Side chains at a nanobody interface with a bacterial nucleotidyl transferase domain

The target is a bacterial polymerase nucleotidyl transferase domain-containing protein. Its site spans helices, strands and loops, mixing hydrophobic patches with acidic side chains.

Target sequence: MDPLIEAHRQEILRLARKRGAERIRVFGSMAADRATETSDIDFLVEMQKGKSAFALGGLLKDLEDVLGRPVDMTTPNALHPAIRDKILREAVEL

Starting binder, a 121-residue nanobody: EVQLVESGGGLVQPGGSLRLSCAASGFTFSSYYMSWVRQAPGKGLEWIGRIDTGGTTDYNPSLKSLVTISRDNSKNTLYLQMNSLRAEDTATYYCATSLFPKRHPLLPHYWGQGTTVTVSS

Predicted complex (target, then binder):
Amino acid sequence: MDPLIEAHRQEILRLARKRGAERIRVFGSMAADRATETSDIDFLVEMQKGKSAFALGGLLKDLEDVLGRPVDMTTPNALHPAIRDKILREAVEL
Amino acid sequence: EVQLVESGGGLVQPGGSLRLSCAASGFTFSSYYMSWVRQAPGKGLEWIGRIDTGGTTDYNPSLKSLVTISRDNSKNTLYLQMNSLRAEDTATYYCATSLFPKRHPLLPHYWGQGTTVTVSS
Repeated sequence: MDPLIEAHRQEILRLARKRGAERIRVFGSMAADRATETSDIDFLVEMQKGKSAFALGGLLKDLEDVLGRPVDMTTPNALHPAIRDKILREAVEL
Repeated sequence: EVQLVESGGGLVQPGGSLRLSCAASGFTFSSYYMSWVRQAPGKGLEWIGRIDTGGTTDYNPSLKSLVTISRDNSKNTLYLQMNSLRAEDTATYYCATSLFPKRHPLLPHYWGQGTTVTVSS
């Protein structure tokens, strides 16, 4: 896990819960210790039932503000079947 | 609810051409980037390209000479024109879109079910 993520773990969890996320994970380069200073941060998020698209967009903005880096965000159901298992195995719980 | 439905797939001979369509509903089509992705049998996903709201395209460099992406916002329809088709172009072709701009081309938020193109004699 990239040190940037570890340094902000509690704030990330607080913002996720505030926005209605039941679960938040990191995948991609930040999870695999391949990240650079310019790497994007990829989050895999599961929202509470009934939460709107605005809640997901709000969380993205909150995390970009906290981390000072571009953030990308998706959900398990949005993942194409061809890549879902790989990303789920790669993802790391916060 | 967002729906993306691809059509126009089928059997085509090598060297042939084919135009795929993607009918979109359940969102404001003209406000979203659209993309095409394909998957050959037994292979991973391959990004083909995307088109922004103003019609500007960006393509996978390895496919740029073979494909053209266009959109008709009045018909809520995305198109993929493919020319000079080869056996290696046999795949399921998906259209896709995202809730917000994404940097990873294989992680859109909504996918169609796909349409199958078979290039064979």

All structures and binding outcomes here are computed rather than measured. Numbering is sequential along each chain, not by an antibody scheme. Every replacement is in the binder, within the CDR3 loop unless noted. Each candidate is made from the running best, initially the starting nanobody, and its replacements carry forward only if it ranks higher.

1. Problem: Phe100 rests against target Leu56 and Leu60, while Leu106 grazes target Ile83. Would Phe100Trp with Leu106Tyr make binding worse or better? Solution: Worse, by prediction, and no reliable pose emerges. The larger rings may fit poorly, but neither can be blamed separately.

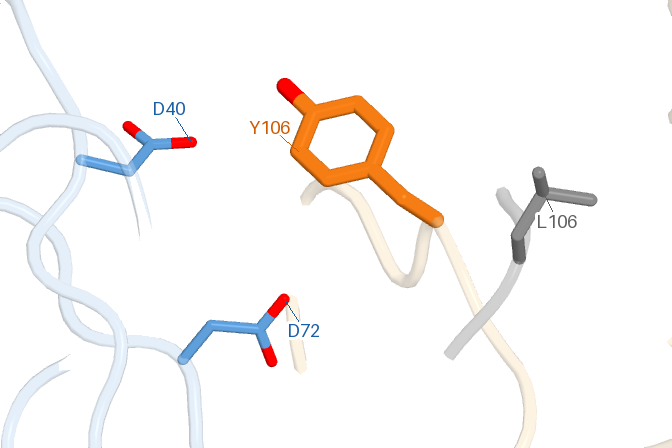
Leu106Tyr is overlaid on the earlier pose, with the old side chain gray, the new one orange, and target Asp40 and Asp72 blue. In every panel, a dashed line is a polar contact in that particular model; a bond that most other predictions lack is treated as absent in the text.

2. Problem: Arg103 lightly touches target Asp40, Pro70, Val71 and Asp72. What happens to binding with Arg103Pro? Solution: It is predicted to weaken, and the pose is uncertain. Proline restricts the backbone and removes its amide hydrogen, which may distort the loop.

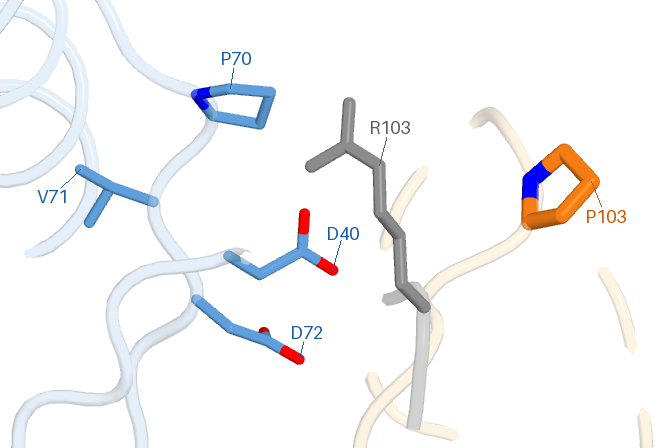
Arg103Pro is overlaid on the earlier pose beside target Asp40, Pro70, Val71 and Asp72.

3. Problem: Lys102 has no steady partner, and Arg103 only brushes the target. Is Lys102Arg with Arg103Tyr worth pursuing? Solution: No, it is predicted to bind worse. Without a dependable pose, the contacts offer no explanation.

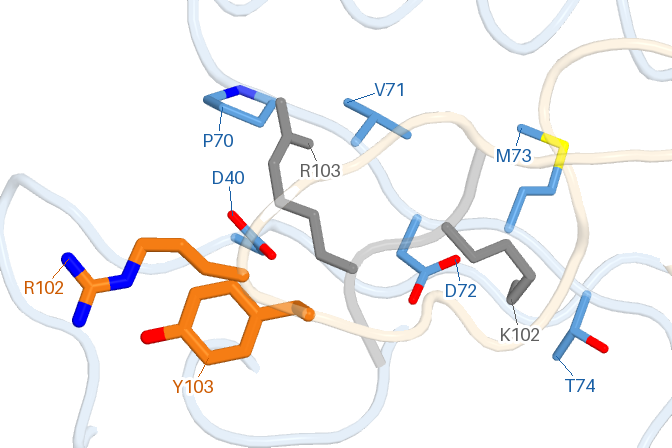
Lys102Arg and Arg103Tyr appear with target Asp40 and Pro70 through Thr74.

4. Problem: Leu107 sits against target Phe27. How should Leu107Phe affect complex formation? Solution: It is predicted to be disfavoured, with no convincing placement. A rigid ring may not fit where branched leucine does, even beside an aromatic partner.

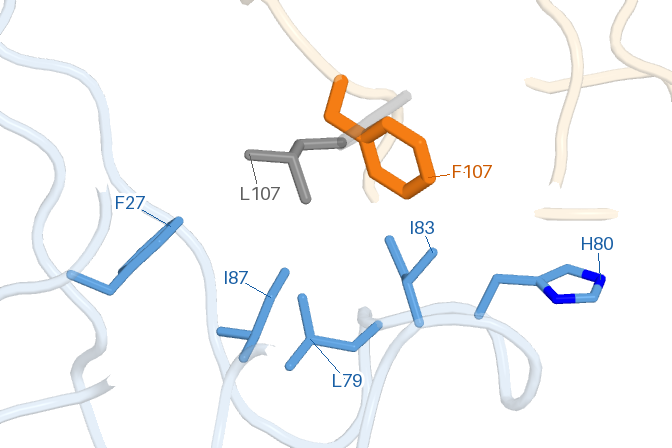
Leu107Phe is overlaid on the earlier pose near target Phe27, Leu79, Ile83 and Ile87.

5. Problem: Pro108 just reaches target Ala78. Should we worry that Pro108Ala might wreck binding? Solution: No, it is expected to enhance it, and this candidate becomes the running best. Ala108 grazes target Thr74 and Ala78. Binder Arg103 gains contact with target Leu60, while framework Tyr94 loses its hydrogen bond to target His80. Removing proline's constraint may let the loop settle better.

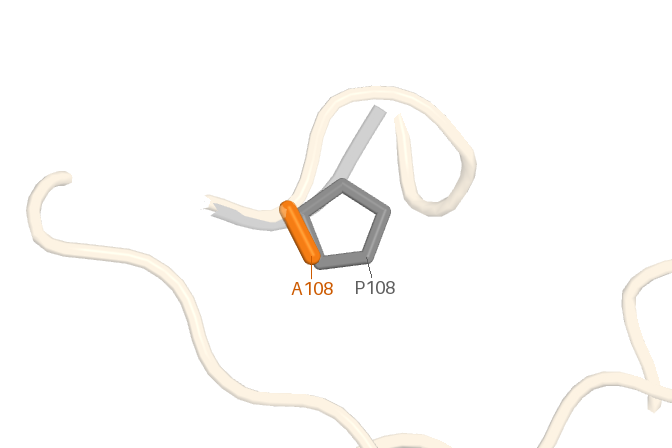
Pro108Ala is shown with no target residue close enough to draw.

6. Problem: Leu106 skims target Ile83, and Leu107 meets target Phe27. Which binds more tightly, Leu106Phe with Leu107Tyr or the running best? Solution: The running best, by a wide predicted margin. The candidate has no reliable pose. Aromatic bulk may again crowd this stretch, though the two effects cannot be separated.

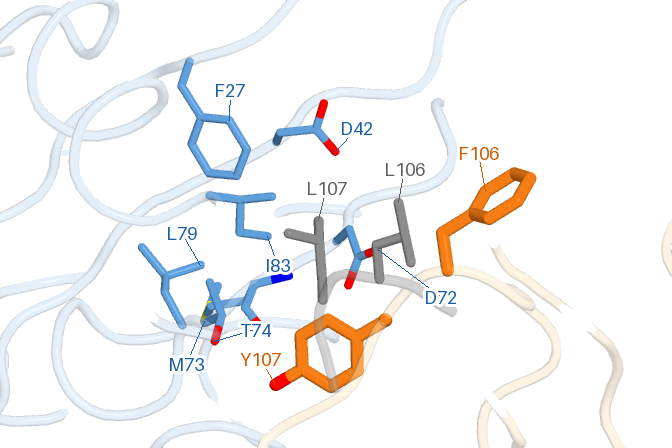
Leu106Phe and Leu107Tyr are overlaid on the earlier pose near target Phe27, Asp72 and Ile83.

7. Problem: His104 hydrogen-bonds through its backbone to target Asp72. Would His104Asn make binding worse or better? Solution: Far better, by prediction, giving a new running best. Asn104 makes the same backbone bond, so the contacts do not explain the gain. Asparagine's tolerance of unusual backbone angles may suit the loop.

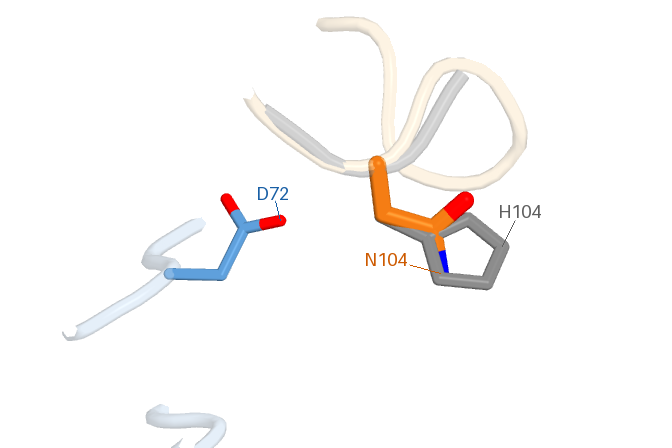
His104Asn appears beside target Asp72.

8. Problem: Phe100 covers Leu56, Gly57 and Leu60 on a target helix. What happens with Phe100Gly? Solution: Predicted binding gets much weaker, and no trustworthy pose remains. Glycine has no side chain to bury, so this hydrophobic patch probably goes uncovered.

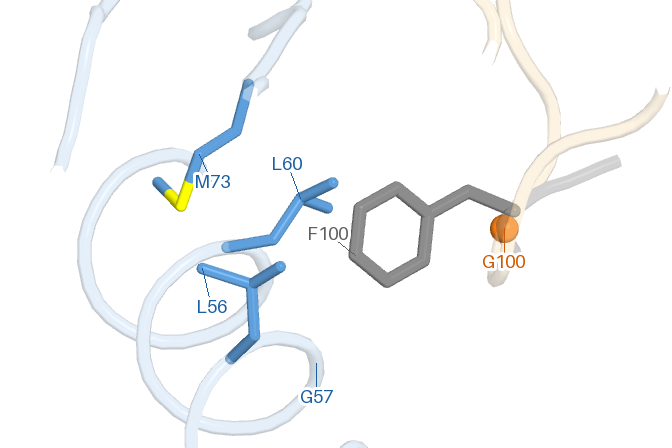
Phe100Gly appears with target Leu56, Gly57, Leu60 and Met73.

9. Problem: Given those same helix contacts of Phe100, is Phe100Tyr worth pursuing? Solution: No, it is predicted to bind worse. Of those target partners Tyr100 keeps only Leu60, and both it and binder Lys102 hydrogen-bond to the target's Met73 backbone. Binder Arg103 gains packing on target Asp40 and Pro70, but Asn104 loses its bond to target Asp72. Accommodating the hydroxyl seems to shift the loop at a net cost.

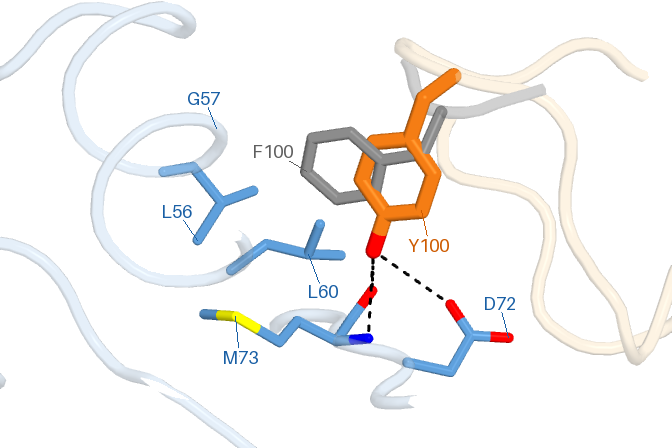
Phe100Tyr appears with target Leu56, Gly57, Leu60, Asp72 and Met73.

10. Problem: Leu106 makes only glancing contact with target Ile83. How should Leu106Val affect complex formation? Solution: It is predicted to be disfavoured. Val106 keeps that faint contact, leaving the loss unexplained, though branching next to the backbone could strain the loop.

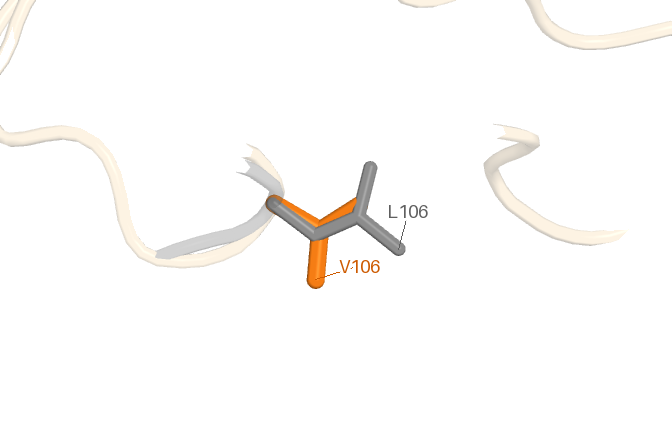
Leu106Val is shown with no target residue near enough to draw.

11. Problem: Leu99 leans on target Ala53, and Lys102 lacks a steady contact. Should we worry about Leu99Gly with Lys102Leu? Solution: No, predicted binding improves, and both enter the running best. Leu102 lies against target Asp72. Gly99 brushes target Phe54, against which binder Val2 and Tyr32 now settle. Binder Arg103 gains packing on target Asp40 but loses its salt bridge to Glu64, its hydrogen bond to Val71 and its packing on Asp72. Either the freed space or leucine's new contact could be responsible.

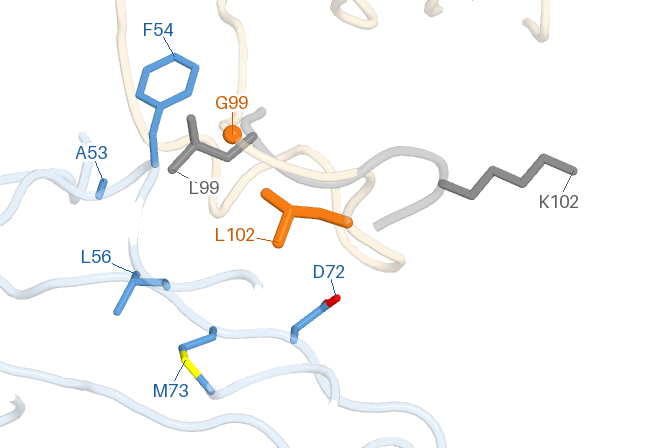
Leu99Gly and Lys102Leu appear with target Ala53, Phe54 and Asp72.

12. Problem: Leu102 contacts target Asp72, while Leu107 meets target Phe27, Asp72 and Thr74, its backbone hydrogen-bonding to the last. Which binds more tightly, Leu102Lys with Leu107Asn or the running best? Solution: The running best is predicted to, by far. The candidate cannot be placed reliably, and its polar side chains probably sacrifice the leucines' packing.

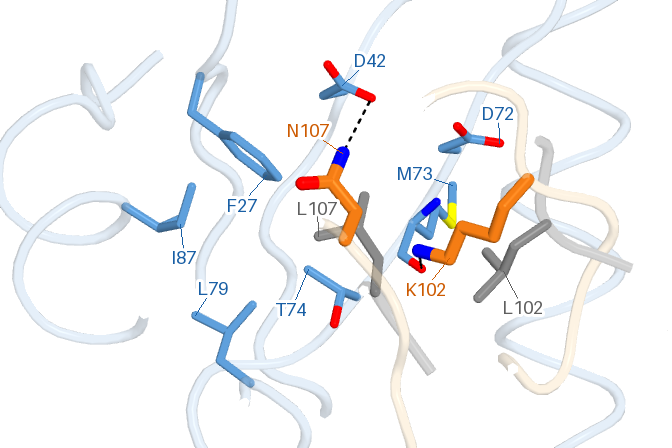
Leu102Lys and Leu107Asn appear with target Phe27, Asp72 and Thr74.

13. Problem: Tyr32, in CDR1, rests on target Phe54, and Ala108 grazes target Thr74 and Ala78. Would Tyr32Val with Ala108Met make binding worse or better? Solution: Far worse, as modelled. Val32 has no steady partner, and Met108 touches no more than alanine does. Lost aromatic packing is a plausible cause, though methionine's bulk may contribute.

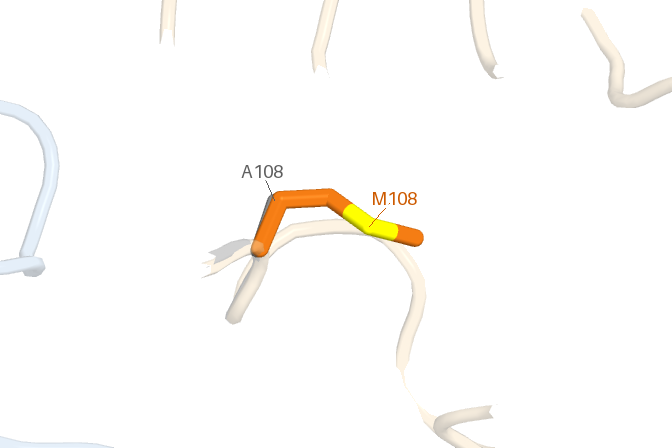
Ala108Met is shown with no target residue within drawing range.

14. Problem: Arg103 lies against target Asp40 and Pro70, forming a salt bridge with the former, and both its backbone and Asn104's hydrogen-bond to target Asp72. What happens with Arg103Leu plus Asn104Lys? Solution: Predicted binding is roughly unchanged, so the running best stays. Both backbone bonds persist, Leu103 meets target Asp40, Pro70 and Asp72, and Lys104 forms salt bridges with target Asp40 and Asp42. Gains and losses may cancel.

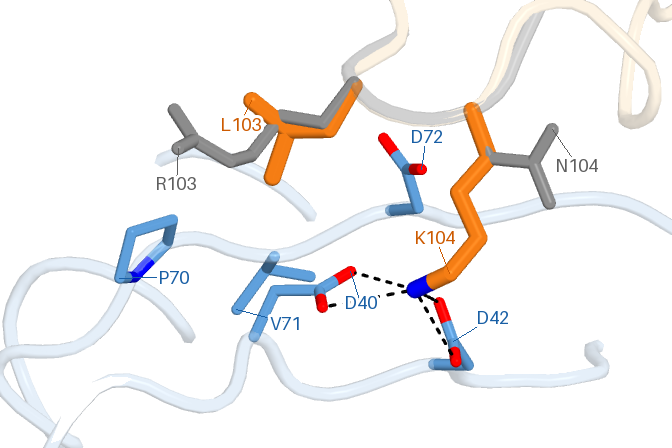
Arg103Leu and Asn104Lys appear with target Asp40, Asp42, Pro70 and Asp72.

15. Problem: Leu107 nestles against target Phe27, Asp72 and Thr74. Is Leu107Ala worth pursuing? Solution: No, it is predicted to bind far worse, with no dependable pose. Alanine is probably too short to fill the space, so being nonpolar seems insufficient here.

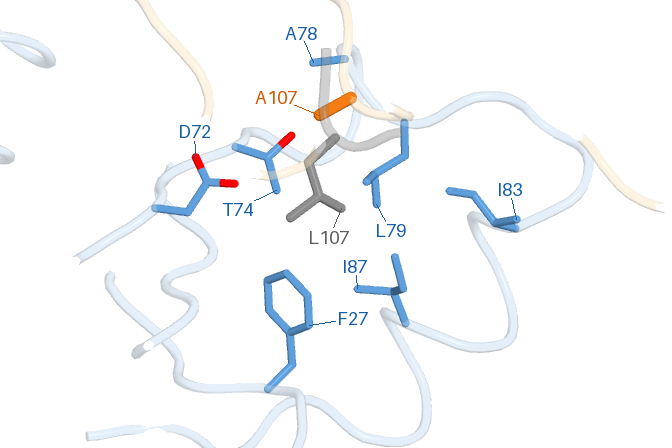
Leu107Ala appears with target Phe27, Asp72, Thr74 and Leu79.

16. Problem: Gly99 skims target Phe54, while Arg103 engages target Asp40, Pro70 and Asp72. How should Gly99Trp with Arg103His affect complex formation? Solution: It is predicted to be favoured, and this candidate becomes the running best. Trp99 covers target Ala53 and Leu56. His103 gives up the salt bridge but packs against all three partners, keeping the backbone bond to target Asp72 and adding a side-chain one. Binder Val2 and Tyr32 leave target Phe54, and Leu107 loses packing on target Thr74. The new contacts apparently outweigh these losses, but neither replacement earns the credit alone.

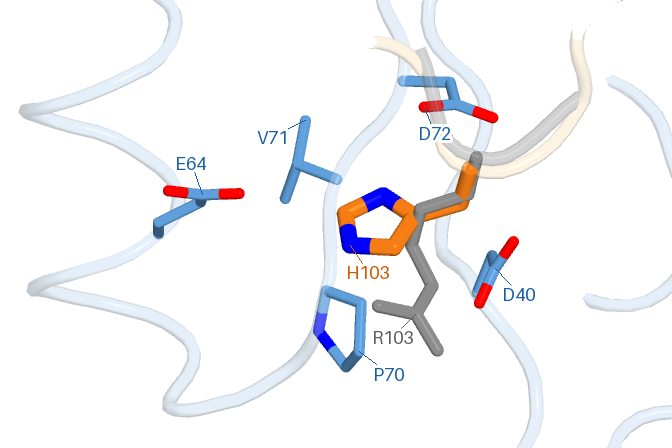
Arg103His appears with target Asp40, Glu64, Pro70, Val71 and Asp72.

17. Problem: Leu102 and His103 both contact target Asp72, the histidine also reaching target Asp40 and Pro70. Should we worry about Leu102Arg with His103Asn? Solution: Yes, binding is predicted to worsen greatly. Arg102 adds a salt bridge to target Asp72, but Asn103 only brushes target Asp40 and Asp72, and binder Phe100 loses contact with target Met73. The charge pair seemingly cannot repay the lost packing and hydrogen bonds.

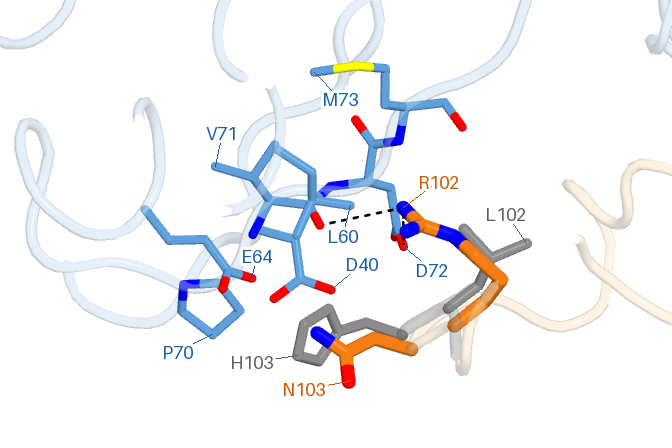
Leu102Arg and His103Asn appear with target Asp40, Pro70, Asp72 and Met73.

18. Problem: Asn104 bonds through its backbone to target Asp72, and Ala108 lightly touches target Thr74 and Ala78. Which binds more tightly, Asn104Arg with Ala108Val or the running best? Solution: The running best, by a large computed margin. The candidate's pose is uncertain. Added bulk at either position might disturb the loop, despite arginine's acidic neighbours on the target.

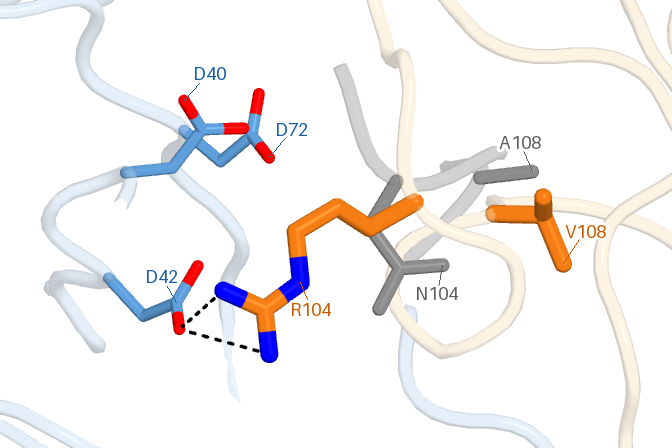
Asn104Arg and Ala108Val appear with target Asp40, Asp42 and Asp72.

19. Problem: Trp99 covers target Ala53 and Leu56, and Leu106 grazes target Ile83. Would Trp99Arg with Leu106Asn make binding worse or better? Solution: Far worse, by prediction. Arg99 finds no steady partner, Asn106 still grazes target Ile83, and binder Phe100 loses target Met73. A charge probably suits this nonpolar patch poorly, though losing Leu106 may also matter.

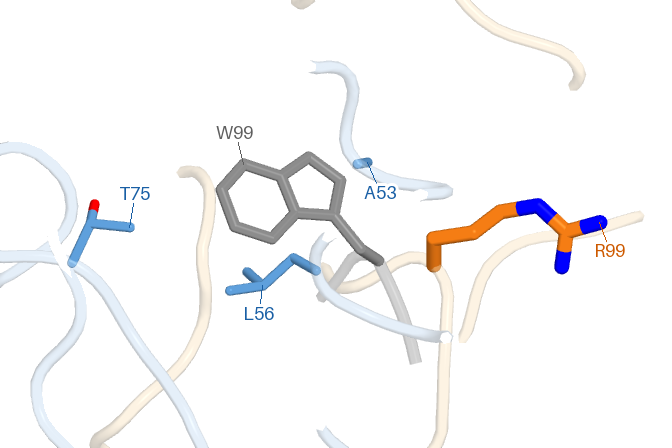
Trp99Arg appears with target Ala53, Leu56 and Thr75.

The overall best is candidate 16, which differs from the start by Leu99Trp, Lys102Leu, Arg103His, His104Asn and Pro108Ala. It is predicted to bind far better than the start, and its interface is confidently modelled.

Final sequence: EVQLVESGGGLVQPGGSLRLSCAASGFTFSSYYMSWVRQAPGKGLEWIGRIDTGGTTDYNPSLKSLVTISRDNSKNTLYLQMNSLRAEDTATYYCATSWFPLHNPLLAHYWGQGTTVTVSS

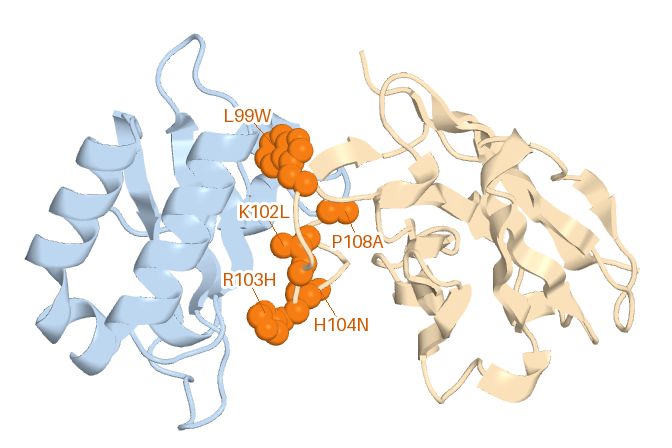
The final complex shows the target in pale blue, the binder in pale orange, and side chains that differ from the start as orange spheres.

What, then, does this target want? The predictions favour hydrophobic cover for its helix from Ala53 to Leu60, supplied by binder Trp99 and Phe100, and a leucine at 107 against target Phe27. Around target Asp72 they favour packing and hydrogen bonds from Leu102, His103 and the Asn104 backbone. Support for Trp99, Leu102 and His103 comes only from paired replacements. Asn104, Leu106 and Ala108 each win a single-replacement comparison, perhaps by shaping the loop. The remaining contacts go untested: binder His109 meets target Met73 and Thr74, and framework Leu45, Tyr94 and Trp111 surround target His80.

The predictions disfavour shrinking or enlarging Phe100 or Leu107, and placing proline at 103 or 108. They also give no reason to add positive charge simply because the site is acidic, since candidates with new salt bridges from 102 or 104 at best break even.